Designing a minibinder for a THUMP domain

How does a small protein hold a surface that is greasy and charged at once? Our site, on the THUMP domain of Thermus thermophilus tRNA (guanine(6)-N2)-methyltransferase, set a strand beside a helix and mixed leucines and alanines, which prefer burial, with arginines, which need water or polar partners.

The target sequence was: EALGLRLAHHLVLFRARLLLSREDPLGALERAALALPWPELEGAGSFRVEARREGEHPFTSPEVERRVGEALHRAYGVPVDLKRPAVRVRVDVRGEEAFLGVQL

The starting binder, 67 residues long, was: MSREELERRAARIAARIRRRFREEGVEDAVVLFEVREDDDGNEYAEYFLALGPEEAREAEEEYRREQ

Predicted starting complex, target first:
Amino acid sequence: EALGLRLAHHLVLFRARLLLSREDPLGALERAALALPWPELEGAGSFRVEARREGEHPFTSPEVERRVGEALHRAYGVPVDLKRPAVRVRVDVRGEEAFLGVQL
Amino acid sequence: MSREELERRAARIAARIRRRFREEGVEDAVVLFEVREDDDGNEYAEYFLALGPEEAREAEEEYRREQ
């Protein structure tokens, strides 16, 4: 790779690491997201969830985004805005683990 | 905030997360935390979660190894 080239990378503050349930990984993600504190969502004008996956999983990134996004929307009352969200919740799934946080 | 204050706050938050899981009927949940440092030297808490008996045992075993 070229030295000094900065791609459109985003800094992410991962707040939690979750060992994914073999039985119900999407349910585990939903429950973890609901249990974690999200001070950034309190009073936010909008948000979205962005999921990334490394490895093979019995679910897709949009399924993670919908499941976690709907749960947080219901819990915090913050509108979803897929194009210009004020807060970007990140869920990175890597193998049998997931990292949950906010994009800075 | 001092590291001690951060750890006390993280312990309270972890306890709240555990209560939330219990209220939803999630048995065998593990909630642990570790104080981490970002690239600027700021300390923060990172939570380590596992839901389910096998995952809980695995999480506790990993946590012990990292201490």
């Amino acid at each position: 790779e070229a030295l000094g080239l900065r791609l459109a990378h985003h800094l992410v503050l991962f707040r939690a690491r979750l060992l994914l349930s073999r039985e119900d990984p999407l349910g585990a993600l939903e429950r973890a997201a609901l249990a974690l504190p999200w001070p950034e969502l309190e009073g936010a004008g909008s948000f979205r969830v962005e999921a990334r996956r490394e490895g093979e999983h019995p679910f897709t990134s949009p399924e993670v985004e919908r499941r976690v996004g709907e749960a947080l929307h219901r819990a915090y009352g913050v509108p979803v805005d897929l194009k210009r969200p004020a807060v970007r919740v990140r869920v990175d799934v890597r193998g049998e683990e997931a990292f949950l946080g906010v994009q800075l | 905030m001092s590291r001690e204050e951060l750890e006390r706050r993280a312990a309270r938050i972890a306890a709240r997360i555990r209560r939330r899981f219990r209220e939803e009927g999630v048995e065998d949940a593990v909630v642990l935390f570790e104080v981490r440092e970002d690239d600027d030297g700021n300390e923060y808490a990172e939570y380590f979660l596992a839901l389910g008996p096998e995952e809980a045992r695995e999480a506790e075993e990993e946590y012990r190894r990292e201490q």

Every structure and outcome here reflected a prediction model's view of the interface, and none was measured in a lab. Each candidate was made from the running best and compared with it.

1. Binding-wise, the Y47F variant was predicted to be improved. On the binder's second strand, Y47 had formed backbone hydrogen bonds with target R15 and R17 and rested against R15. Phenylalanine kept those bonds but leaned on target F14, while binder I17 gained contact with target L36 and P37. Losing the hydroxyl probably let the ring settle into nonpolar surroundings. Y47F was carried forward.

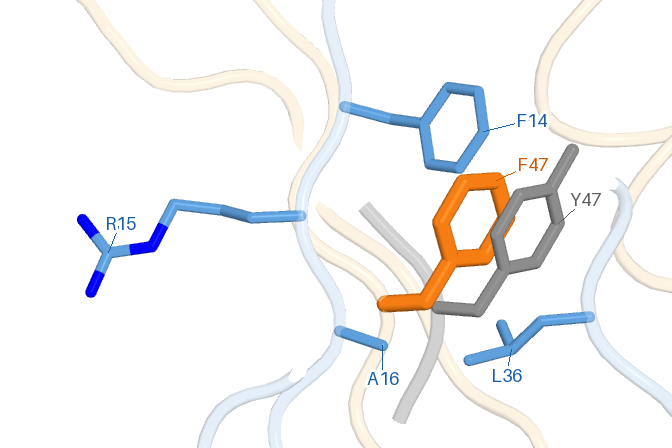
Y47F with target F14, R15, A16 and L36, showing the old side chain in gray, the new in orange and target residues in blue. Dashes in these pictures mark polar contacts in a single prediction; the description keeps to bonds found in a majority of the models.

2. When L49G was introduced into the running best, predicted binding was essentially unchanged. On the same strand, L49 had paired its backbone with target R17 and L19 and nestled against L18 and L36. The glycine variant adopted a different pose, with G49 only grazing target L11, V12 and F14. The tie therefore did not show that leucine was dispensable in the original arrangement. L49 stayed.

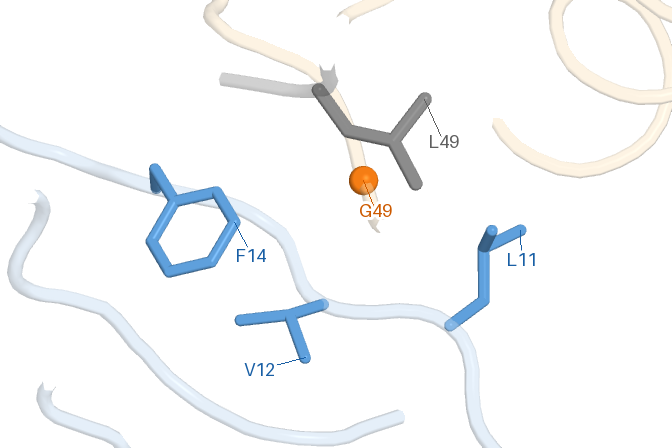
L49G with target L11, V12 and F14, the old binder laid onto the new pose.

3. Once F21I was introduced, the design became a far weaker binder in the model. From the first helix, F21 had lain across R31, A32 and A35 of the target helix. With isoleucine, the binder could not be placed reliably. Perhaps a shorter, branched side chain could not cover those small alanines as a flat ring did. F21 was kept.

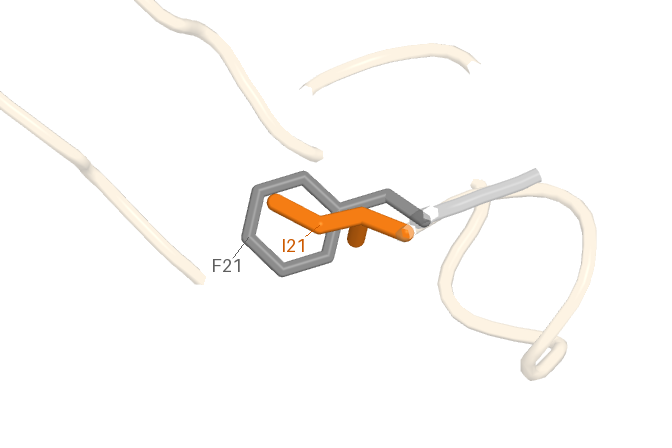
F21I, the old binder laid onto the new pose, with no target residue near enough to draw.

4. With E55Q, computed binding came out far weaker than for the running best. E55, in the second helix, had touched target S21 and hydrogen-bonded to the backbone of target R22. The variant had no trustworthy pose. Glutamine is similar in size but neutral, suggesting that this target loop favored a charged acceptor. The substitution was dropped.

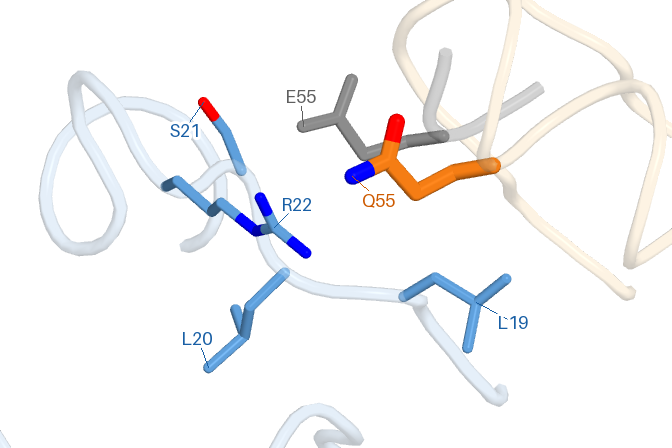
E55Q with target L19, L20, S21 and R22.

5. The A29E variant was severely impaired in predicted binding. A29, in a binder loop, had made no lasting target contact, and the variant's placement was uncertain, so contacts did not explain the result. A larger, charged side chain may have disturbed the binder's own fold. Alanine stayed.

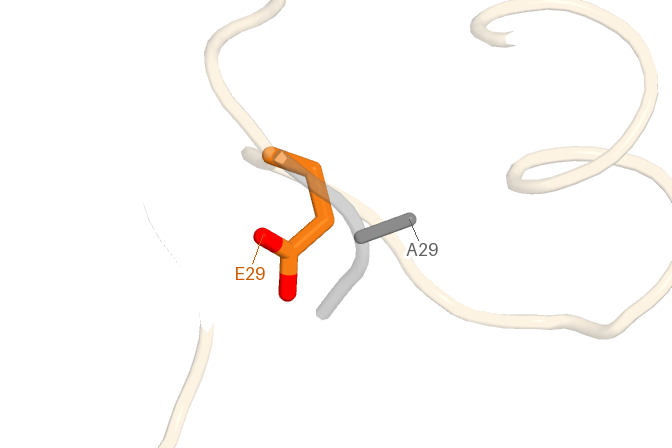
A29E, the old binder overlaid on the new pose, with no target residue within drawing range.

6. When D39E+D40N+E66R was introduced, predicted binding improved. Binder loop positions 39 and 40 had no persistent target contact before or after. In the second helix, E66 had brushed target R17, and R66 now put a like charge near it, ordinarily a liability. These contacts offered no explanation, and no single substitution could take the credit. All three were carried forward.

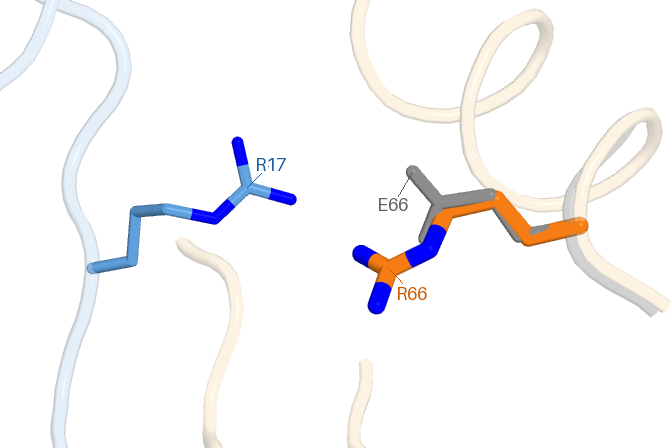
E66R with target R17.

7. Once E58Q was introduced, the design was predicted to bind neither more tightly nor more weakly. E58, in the second helix, had formed a salt bridge with target R22, whereas glutamine rested on target L19. Either the bridge contributed little or new packing offset its loss. The running best kept E58.

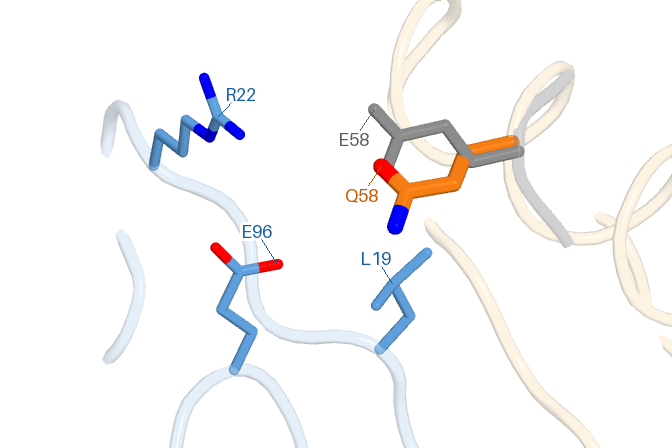
E58Q with target L19, R22 and E96.

8. With I17S, modelled binding came out far weaker. I17, in the first helix, had fitted against target A35, L36 and P37, and serine left no convincing bound arrangement. A small polar side chain presumably could not fill this hydrophobic spot. I17 stayed.

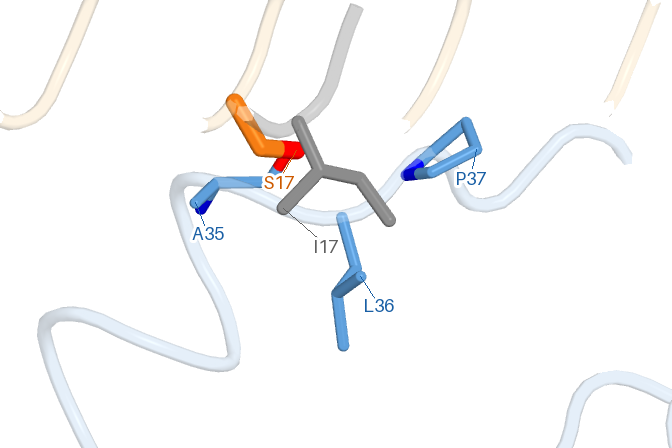
I17S with target A35, L36 and P37.

9. Binding-wise, the D38Y variant was predicted to be impaired. D38, on the first strand, had formed a salt bridge with target R6. Tyrosine hydrogen-bonded to that arginine and lay against target E1, R6 and L13, but the added surface apparently did not make up for the lost charge pairing and shifts elsewhere. The candidate was set aside.

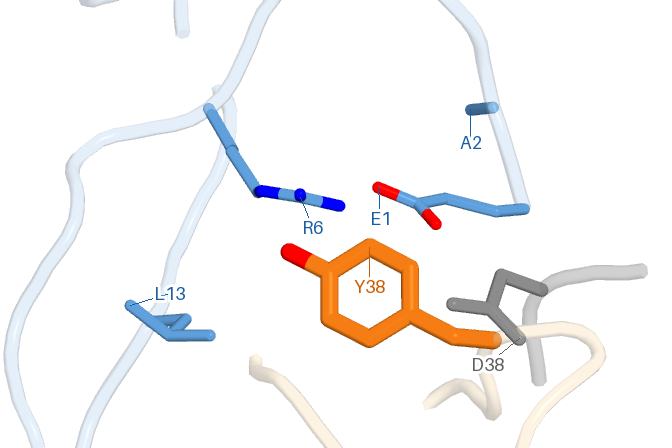
D38Y with target E1, A2, R6 and L13.

10. When F48A was introduced, predicted binding weakened sharply. F48, on the second strand, had pressed against target R17, which alanine scarcely reached. An aromatic ring can lie along an arginine side chain, and removing it probably deprived the paired strands of support. F48 was retained.

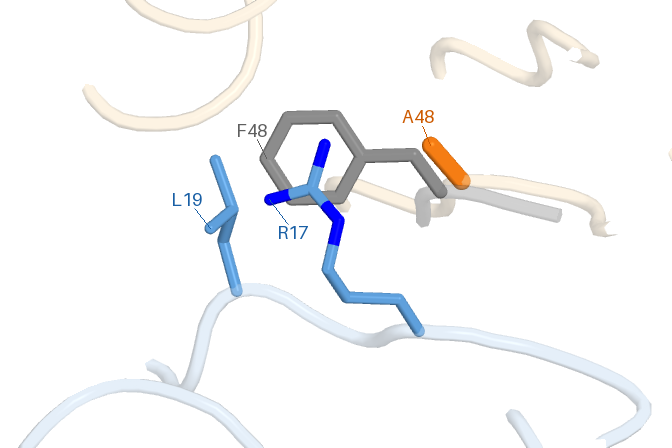
F48A with target R17 and L19.

11. Once R22A was introduced, the binder was neither tighter nor weaker in the prediction. This was the binder's own R22, in the first helix. Neither arginine nor alanine engaged the target steadily there, which probably explained the tolerance. The running best stood.

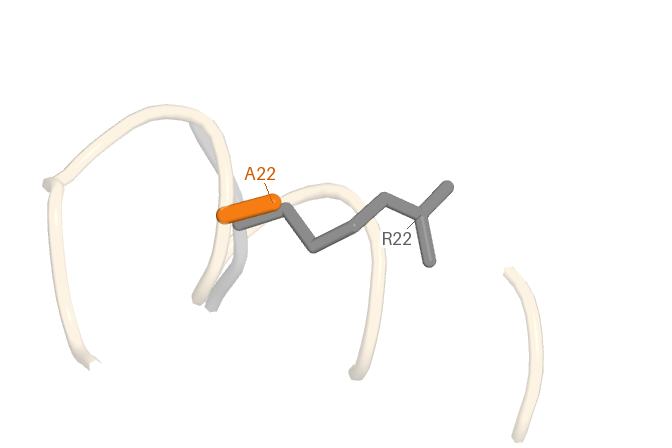
Binder R22A, with no target residue close enough to draw.

12. With R16A, computed binding came out about equal to the running best. R16, also in the first helix, had only skimmed target P37, and alanine made no lasting contact. So light a touch seemed to matter little. R16A was not adopted.

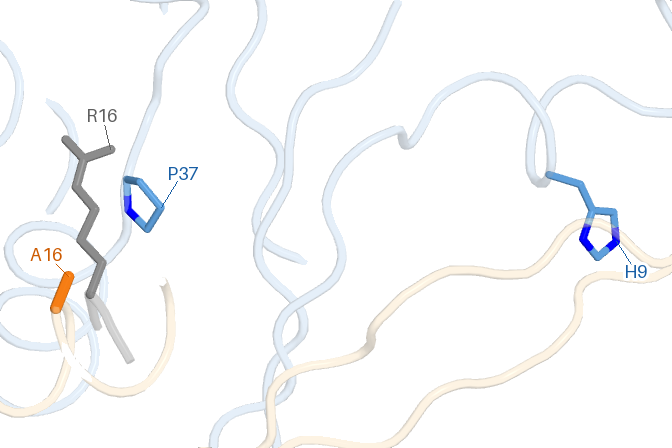
R16A with target H9 and P37.

13. The E54F variant was impaired in modelled binding. E54, in the second helix, had formed a salt bridge with target R22. Phenylalanine still lay against that arginine but could not balance its charge, suggesting that an acid suited this position better than a ring. E54 stayed.

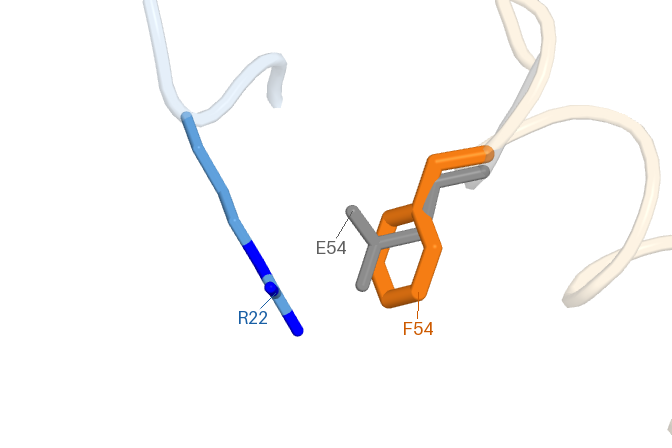
E54F with target R22.

14. When E24L was introduced, predicted binding improved. E24, in the first helix, had hardly reached target R31 and L34, while leucine settled against both, plausibly matching the target leucine and the hydrocarbon stem of the arginine. Binder M1, L6 and I13 lost some contacts, but the same losses had accompanied ties, so they seemed not to be decisive. E24L was carried forward.

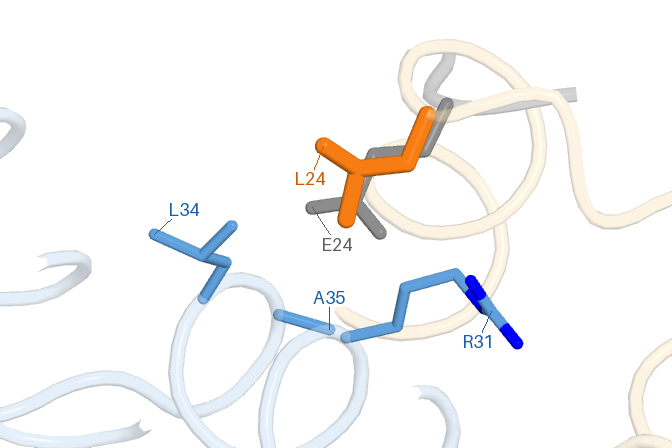
E24L with target R31, L34 and A35.

15. Once V26E was introduced, the design became a tighter binder in the model. V26, in the loop after the first helix, had rested on target R31. Glutamate kept that contact and added a salt bridge, a likely source of the gain. Binder A45 also gained backbone hydrogen bonds with target L13 and R15, extending the strand pairing, which may have helped. V26E was kept.

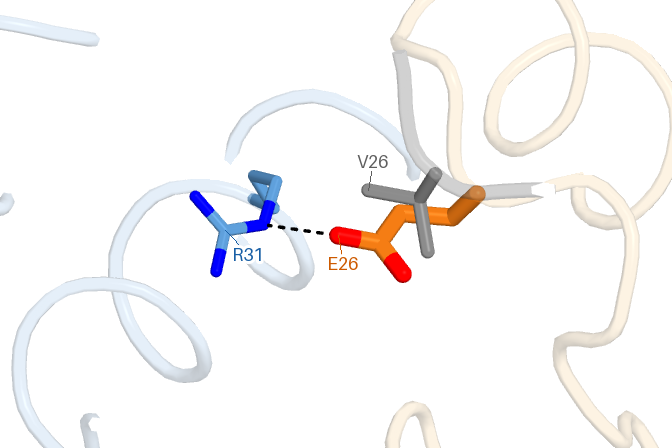
V26E with target R31.

The best design overall carried E24L+V26E+D39E+D40N+Y47F+E66R. It had a confidently modelled interface and was predicted to bind far better than the start.

Its sequence was: MSREELERRAARIAARIRRRFRELGEEDAVVLFEVREDENGNEYAEFFLALGPEEAREAEEEYRRRQ

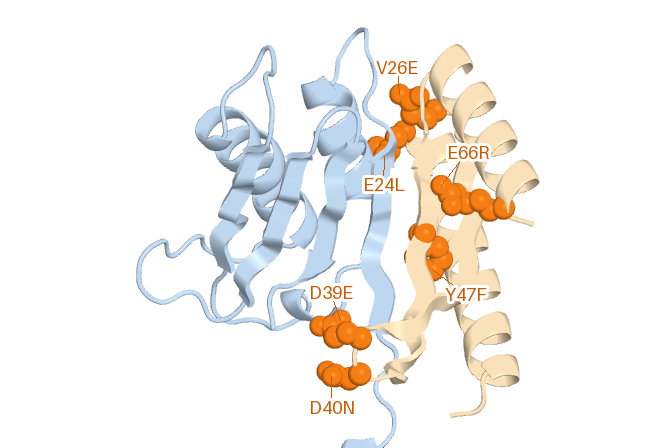
The final complex, with the target in pale blue, the binder in pale orange and side chains that differ from the start as orange spheres.

So what did this target want? The predictions favored a binder strand whose backbone, at positions 45, 47 and 49, paired with the target strand from L13 to L19. They preferred phenylalanine over tyrosine at binder position 47, and a ring over alanine at 48, against target R17. Binder L49 sat against target L18 and L36, though its necessity remained unsettled.

Along the target helix and the adjoining loop, they favored hydrophobic binder residues: I17, the broad ring of F21, and L24. Around that core they favored acids, with E26 facing target R31, E55 at the backbone of target R22, and D38 and E54 retained, although the salt bridges of these last two were absent from the final model. They argued against shrinking the hydrophobic anchors at 17, 21 and 48, neutralizing E55, trading D38 or E54 for a ring, and placing glutamate at position 29.